# A nanobody against a Salmonella enterica fimbrial protein

An aspartate in a surface loop marks this site on a fimbrial protein from Salmonella enterica: it forms a salt bridge with an arginine of the starting nanobody, in a patch otherwise rich in alanines and amide side chains. All structures and binding effects here come from modelling, and none is an experimental finding.

The target sequence is: QLTRTVDLGDITQGAIMAVAQNASVSNKPLVFDVTNCPASAAGVGIKFDYTTDTTNTQYLANTGNGTGVLLGITDDADALVAPGGVVNAANLDTTTGKATVNAKVQAYRTAAADTDVTAGGIASTATVTVAMN

The starting nanobody (VHH) is: QVQLQESGGGLVQPGGSLRLSCAASGFTLITYAMRWYRQAPGEEREFVAFIQPYINITNYADSVKGRFTISRDNGKNTLYLQMNSLKPEDTAVYFCVARAASSNPSWGQGTQVTVSS

Backbone model:
């Protein structure tokens, strides 16, 4: 298991209000390089486990004070990853035993109304595990 | 091969409705991130709607929110865009777009929607 910290930077209330509910307002790559992959593996990926928001179960629970935005984990096609879900590597280099998993962490507007967007921090955690077939 | 075929475009009066269809073949539609885009003459392509694979979480461009609905029918492997309360500014070619992880998007050929009195 690994710990990664990803900083999405400052996200203004104006930026949040400029997008529709469930649209991403910010994202950053979350890239994992996996080594020592056996040549016989059919696939390799990264499994994400996290506590969800109680209402928006597609997103990670927020430990900060802000409202109207939550974080989600996606693959590079912007598909959300549910708890226990896996993002697979695009490649497995059987010569080097290496593979790269390209995920993203994204901030999503959850507020239906602009008045439900409040100032405050958004912070979440996830546990990652290498998954091999 | 991913293939996308849009249909259902046409001429409609302001305030009218249309339903666009996008028949998918060569892949299982529910497994892909699916979008609608549109392009008016002389404009860049504009995002319209997105639906998550597997779950029914959607988002929309602000200009169409409340008027357009993206959906899919997994039994027919078909994506839909229900367009209500149409306005002249909705006039465009509408494209269905499919994307899977680590792949380039696949685009349909587009279907023309014209909103005019």
């Amino acid at each position: 298991q690994l710990t990664r910290t990803v900083d999405l930077g400052d996200i203004t209330q104006g930026a949040i209000m400029a997008v529709a509910q469930n649209a991403s307002v910010s994202n950053k790559p979350l890239v994992f390089d996996v080594t020592n992959c056996p040549a016989s593996a059919a696939g390799v990926g990264i499994k994400f486990d996290y506590t969800t928001d109680t209402t928006n179960t597609q997103y990670l629970a927020n430990t900060g004070n802000g409202t109207g935005v939550l974080l989600g984990i996606t693959d590079d096609a912007d598909a959300l990853v549910a708890p226990g879900g896996v993002v697979n590597a695009a490649n497995l280099d059987t010569t080097t035993g290496k593979a790269t998993v390209n995920a993203k962490v994204q901030a999503y507007r959850t507020a239906a109304a602009d008045t439900d967007v409040t100032a405050g921090g958004i912070a979440s955690t996830a546990t990652v595990t290498v998954a091999m077939n | 091969q991913v293939q996308l075929q849009e249909s259902g475009g046409g001429l409609v009066q302001p305030g009218g409705s249309l339903r666009l269809s996008c028949a998918a073949s060569g892949f299982t539609l529910i497994t892909y991130a699916m979008r609608w885009y549109r392009q008016a003459p002389g404009e860049e392509r504009e995002f319209v709607a997105f639906i998550q694979p597997y779950i029914n979480i959607t988002n929309y461009a602000d200009s169409v929110k409340g008027r357009f609905t993206i959906s899919r029918d997994n039994g027919k492997n078909t994506l839909y865009l229900q367009m209500n309360s149409l306005k002249p500014e909705d006039t465009a070619v509408y494209f269905c777009v499919a994307r899977a992880a680590s792949s380039n998007p696949s685009w349909g050929q587009g279907t023309q929607v014209t909103v005019s009195s």

Numbering runs sequentially along each chain and follows no antibody scheme. The salt bridge joins target Asp78 to binder Arg35, in CDR1. In CDR2, Gln52 hydrogen-bonds to the backbone of target Asp78 and Leu80, Pro53 rests on Ala79, Ile57 lies against Asn22 and Gln58, and Asn59 meets Asn22 and Ala23, with a hydrogen bond to the Asn22 backbone. In CDR3, Arg99 and Ser102 hydrogen-bond to target Asp76, while Ala101 touches Asp75.

Each mutant carries one binder edit and is compared with the current lead, the best design up to that point.

## 1. T58F

The predicted verdict on T58F is sharply reduced binding. Binder Thr58, in CDR2, only grazes target Gln21 and Asn22, and with phenylalanine there the complex cannot be modelled reliably. So slight a contact hardly explains the loss. The larger ring may disturb the way CDR2 presents its neighbours, Ile57 and Asn59. The starting design remains the lead.

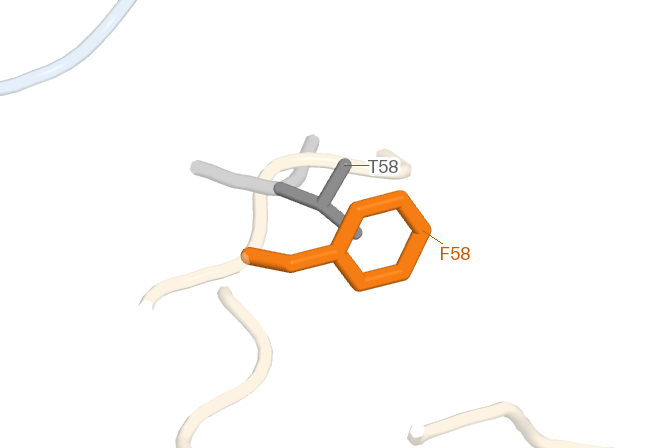
T58F, with the old side chain in gray and the new one in orange; target residues, blue in these close-ups, are too distant to appear here. Throughout, dashed lines are the polar contacts of just the one model drawn; the description keeps to bonds found in a majority of the models.

## 2. N104P

Versus the current lead, N104P is predicted to bind better. Neither asparagine nor proline at this CDR3 position keeps a steady contact with the target, so direct contacts do not account for the gain. Proline restricts backbone rotation and may help hold the loop in a shape that suits binding. N104P is carried forward in the new lead.

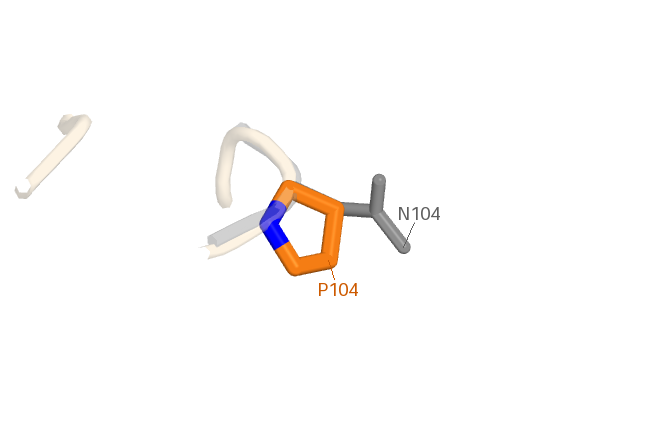
N104P, with no target residue near enough to be drawn.

## 3. I57S

Relative to the current lead, I57S seems to strongly disfavor complex formation in the model. Binder Ile57 sets its branched hydrocarbon against target Asn22 and Gln58, whereas the serine mutant has no dependable binding orientation. Serine is much smaller and polar, and probably cannot cover the same surface. The edit is dropped.

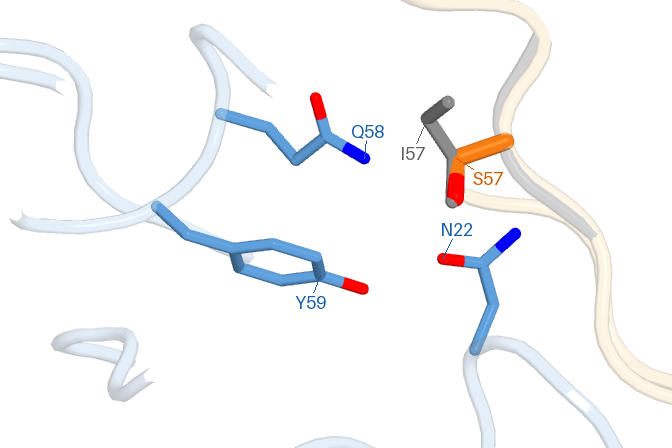
I57S laid onto the earlier design's pose, beside target Asn22, Gln58 and Tyr59.

## 4. P53D

For P53D, the computed verdict is much weaker binding. Binder Pro53, in CDR2, rests its ring on target Ala79, and the aspartate mutant finds no convincing placement. The edit gives up both a compact nonpolar contact and a backbone constraint. It also brings negative charge toward an already acidic target loop, which may add to the cost. Pro53 stays.

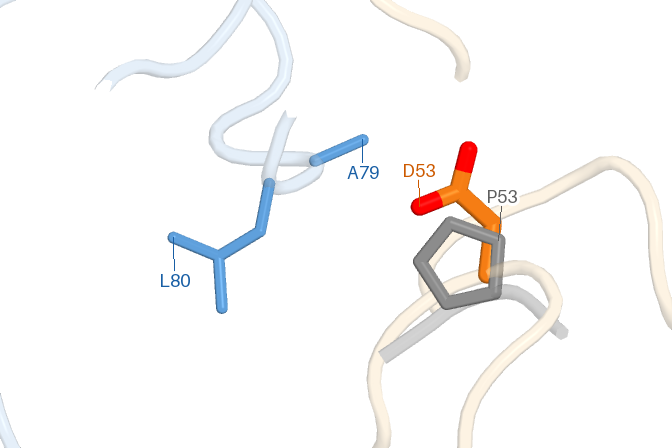
P53D superimposed on the earlier design's pose, with target Ala79 and Leu80.

## 5. I57F

Against the current lead, I57F is expected to bind far worse. Isoleucine's fit against target Asn22 and Gln58 gives way to an uncertain complex. Phenylalanine is hydrophobic too, so that property alone is evidently insufficient. Taken with the serine result, this suggests that size and shape matter here. The lead is unchanged.

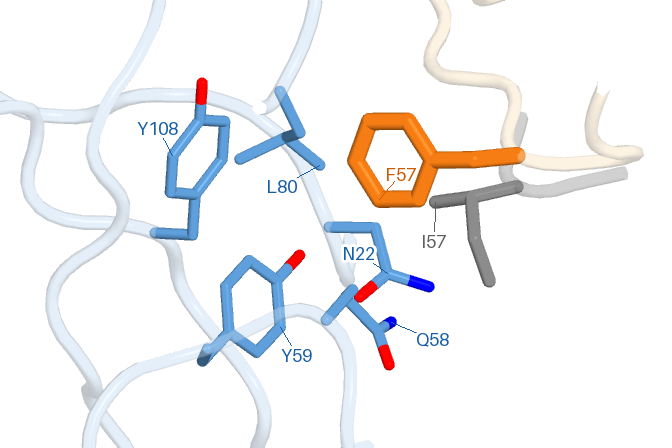
I57F among target Asn22, Gln58, Tyr59, Leu80 and Tyr108.

## 6. N59W

Compared with the current lead, N59W appears in the prediction to hinder complex formation severely. Binder Asn59 lies against target Asn22 and Ala23, but with tryptophan the nanobody cannot be placed with confidence. The indole is probably too bulky for a spot where a small amide sits close to the target loop. The edit is set aside.

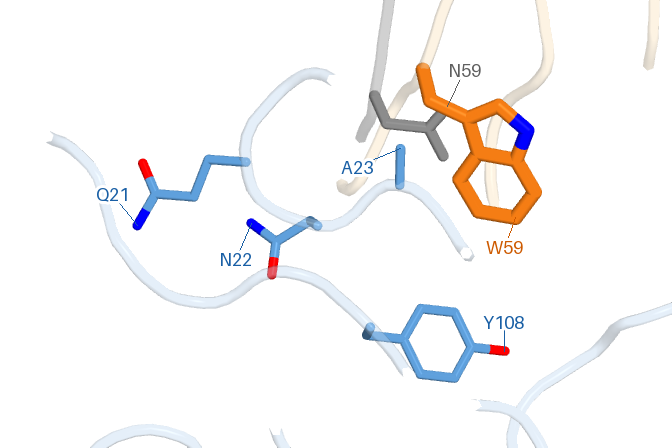
N59W near target Gln21, Asn22, Ala23 and Tyr108.

## 7. I57L

The modelled verdict on I57L is reduced binding. Leucine touches the same target residues as isoleucine, Asn22 and Gln58, so the contacts alone do not separate them. The two are isomers, and isoleucine's branch nearer the backbone may give a snugger fit or a steadier CDR2. The loss is milder than with serine or phenylalanine, but Ile57 is kept.

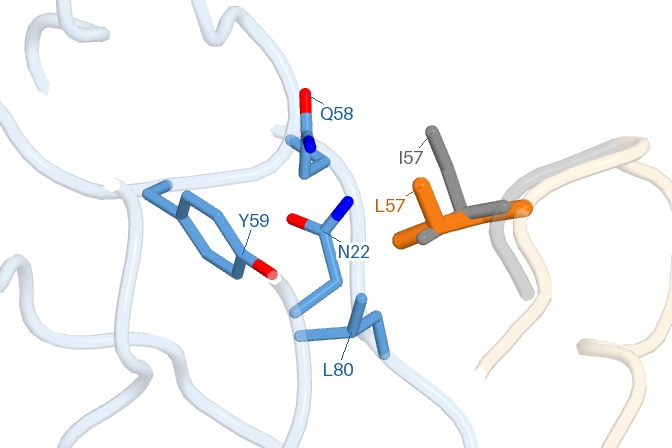
I57L with target Asn22, Gln58, Tyr59 and Leu80.

## 8. N59Y

Versus the current lead, N59Y binds worse in the prediction. Tyrosine keeps asparagine's contacts with target Asn22 and Ala23 and gains no new partner for its extra bulk. The unchanged partners leave the cause open, though a penalty for size would fit both this loss and the heavier one with tryptophan. Asn59 is retained.

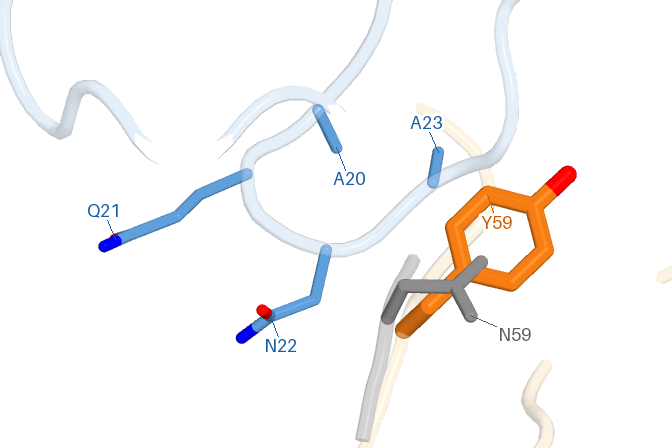
N59Y alongside target Ala20, Gln21, Asn22 and Ala23.

## 9. P53F

Relative to the current lead, P53F is modelled as strongly disfavoring the complex. Proline's contact with target Ala79 is replaced by no trustworthy arrangement. Since a nonpolar ring fails here as an acid does, charge cannot be the whole explanation. Proline's compactness, or its hold on the CDR2 backbone, is the likelier requirement. The lead keeps Pro53.

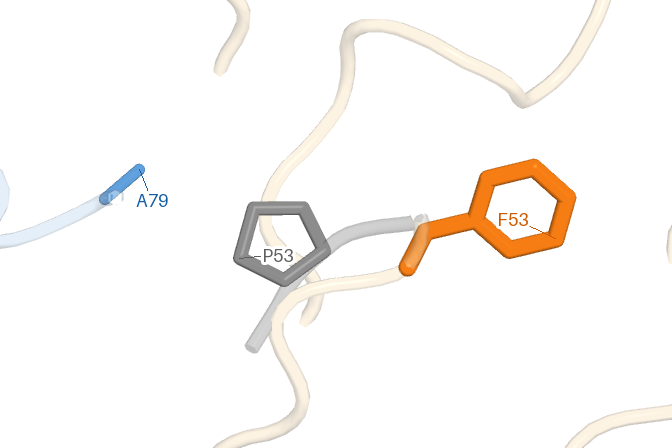
P53F next to target Ala79.

## 10. S102K

The verdict on S102K is a large drop in predicted binding. In the current lead, binder Ser102 in CDR3 holds target Asp76 through a backbone hydrogen bond. Lysine preserves that bond and touches target Ala90, so the contacts do not explain the drop. Its amine forms no salt bridge despite the nearby aspartate, and an unpartnered charge on a flexible chain may be costly. The edit is rejected.

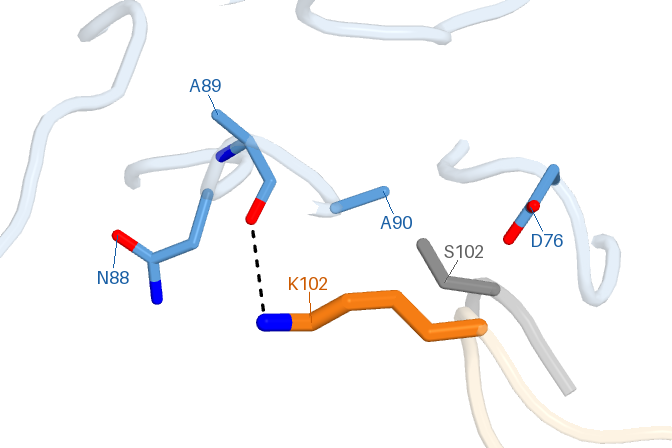
S102K with target Asp76, Asn88, Ala89 and Ala90.

## 11. I57Q

Set against the current lead, I57Q is computed to bind much worse. Glutamine still touches target Asn22, and it trades isoleucine's close contact with Gln58 for hydrogen bonds to target Gln58 and Tyr59. Such bonds replace ones the amide could make with water, so they may return less than the lost nonpolar fit. Ile57 stays in place.

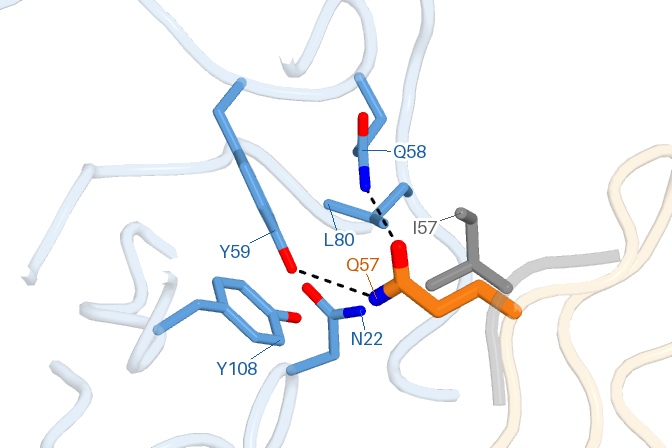
I57Q amid target Asn22, Gln58, Tyr59, Leu80 and Tyr108.

## 12. R35F

Relative to the current lead, R35F is predicted to impair complex formation greatly. Binder Arg35 supplies the salt bridge to target Asp78, and the phenylalanine mutant has no well-defined place on the target. A phenyl ring offers the carboxylate neither positive charge nor a hydrogen-bond donor, which suggests that this pairing anchors the interface. Arg35 is kept.

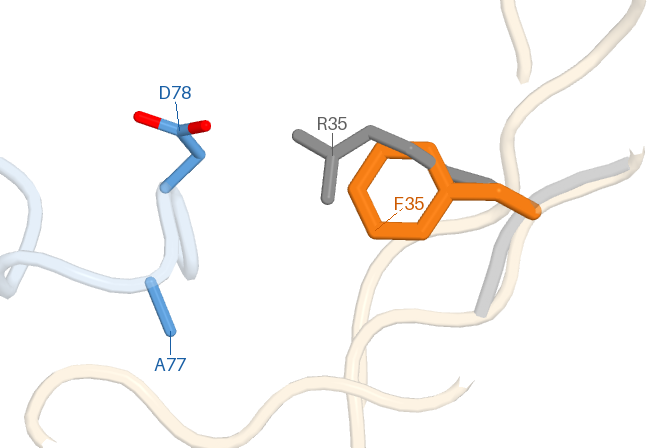
R35F overlaid on the earlier design's pose, with target Ala77 and Asp78.

## 13. Q52R

For Q52R, the predicted verdict is greatly reduced binding. Binder Gln52 hydrogen-bonds to the backbone of target Asp78 and Leu80 and also lies against Leu80. With arginine, the docking becomes unreliable. A positive charge might look suited to this acidic loop, but glutamine's amide can both donate and accept hydrogen bonds, while the longer arginine side chain only donates and probably cannot match the geometry. The lead is unchanged.

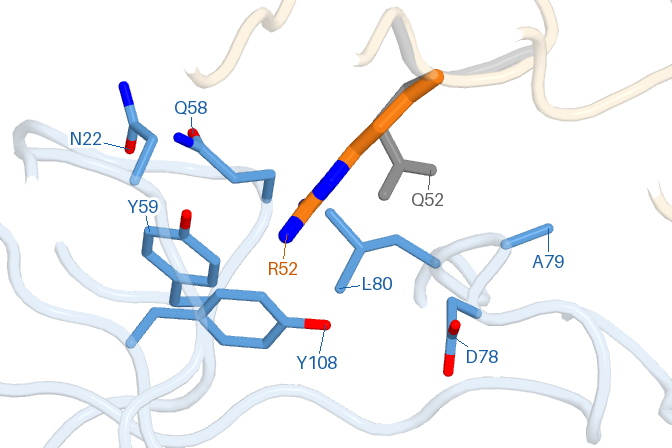
Q52R laid onto the earlier design's pose, with target residues including Asp78, Ala79 and Leu80.

## 14. S102L

Versus the current lead, S102L is expected to bind far worse. The lead's backbone hydrogen bond from Ser102 to target Asp76 gives way to a complex too uncertain to interpret. Leucine adds bulk with no polar group on its side chain, and like lysine it may simply match the neighbouring surface poorly. The edit is discarded.

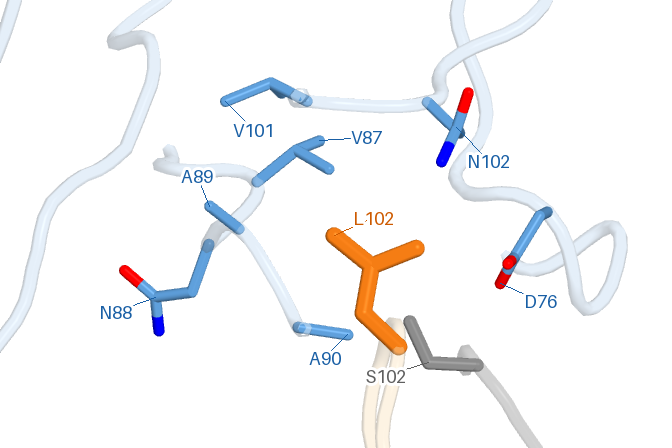
S102L near target Asp76, Asn88, Ala89, Ala90 and Asn102.

## 15. S102Y

Relative to the current lead, S102Y seems to favor complex formation in the model. Tyrosine keeps serine's backbone hydrogen bond to target Asp76 and lays its side chain against target Asp76, Asn88, Ala89, Ala90 and Asn102. It also hydrogen-bonds to the backbone of target Asn88 and Asn102, both in strands. Elsewhere, binder Arg99 gains a salt bridge with Asp76.

A flat, rigid ring tipped with a hydroxyl can cover this surface and satisfy its backbone groups together, which plausibly explains why tyrosine helps where lysine and leucine do not. S102Y is carried forward.

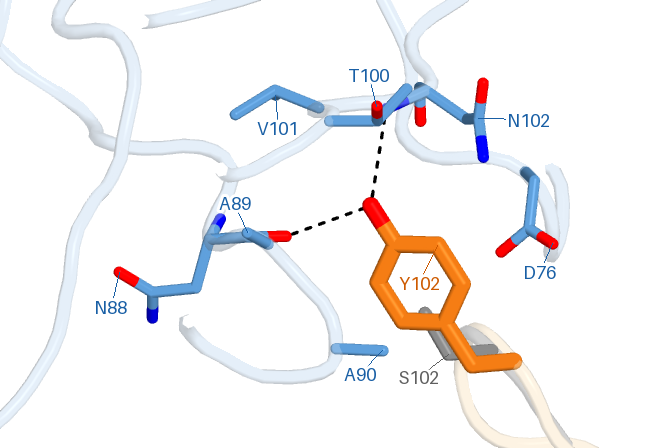
S102Y with target Asp76, Asn88, Ala89, Ala90, Thr100, Val101 and Asn102.

## The resulting design

The best design overall is N104P+S102Y: QVQLQESGGGLVQPGGSLRLSCAASGFTLITYAMRWYRQAPGEEREFVAFIQPYINITNYADSVKGRFTISRDNGKNTLYLQMNSLKPEDTAVYFCVARAAYSPPSWGQGTQVTVSS

It is predicted to bind far better than the starting nanobody, and its interface is modelled with confidence. Both edits lie in CDR3, and each improves on the lead before it.

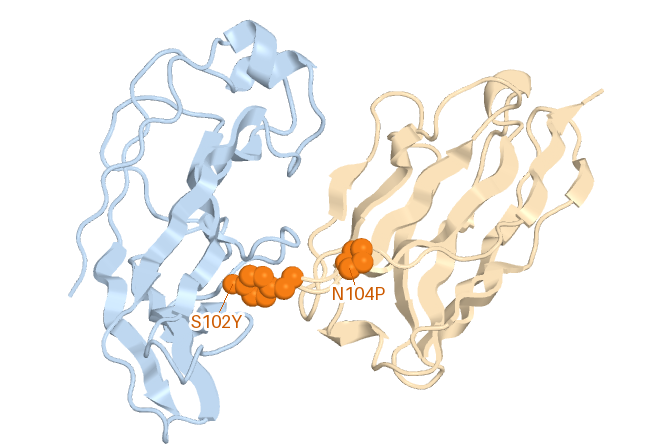
The final complex, with the target in pale blue, the binder in pale orange and the side chains changed by N104P+S102Y as orange spheres.

## What this target wants

The predictions favor a binder organized around the target's loop from Asp75 to Leu80. Binder Arg35 pairs with Asp78, the Gln52 amide engages the loop's backbone, and compact Pro53 covers Ala79. Arg99 pairs with Asp76 and Ala101 touches Asp75, though neither binder position is tested by an edit.

Beside target Asn22, the models prefer isoleucine's particular shape at binder position 57, a small amide at 59 and threonine over phenylalanine at 58. No CDR2 edit tried is an improvement. The predicted gains come from CDR3: tyrosine at 102, reaching the target strands with both ring and hydroxyl, and proline at 104, which probably acts through loop shape.

The predictions argue against aromatic bulk at binder positions 53, 57, 58 and 59, polar replacements for Ile57, an acid at 53, leucine at 102 and giving up the charge of Arg35. They also discourage adding positive charge merely because the site is acidic, as arginine at 52 and lysine at 102 both illustrate.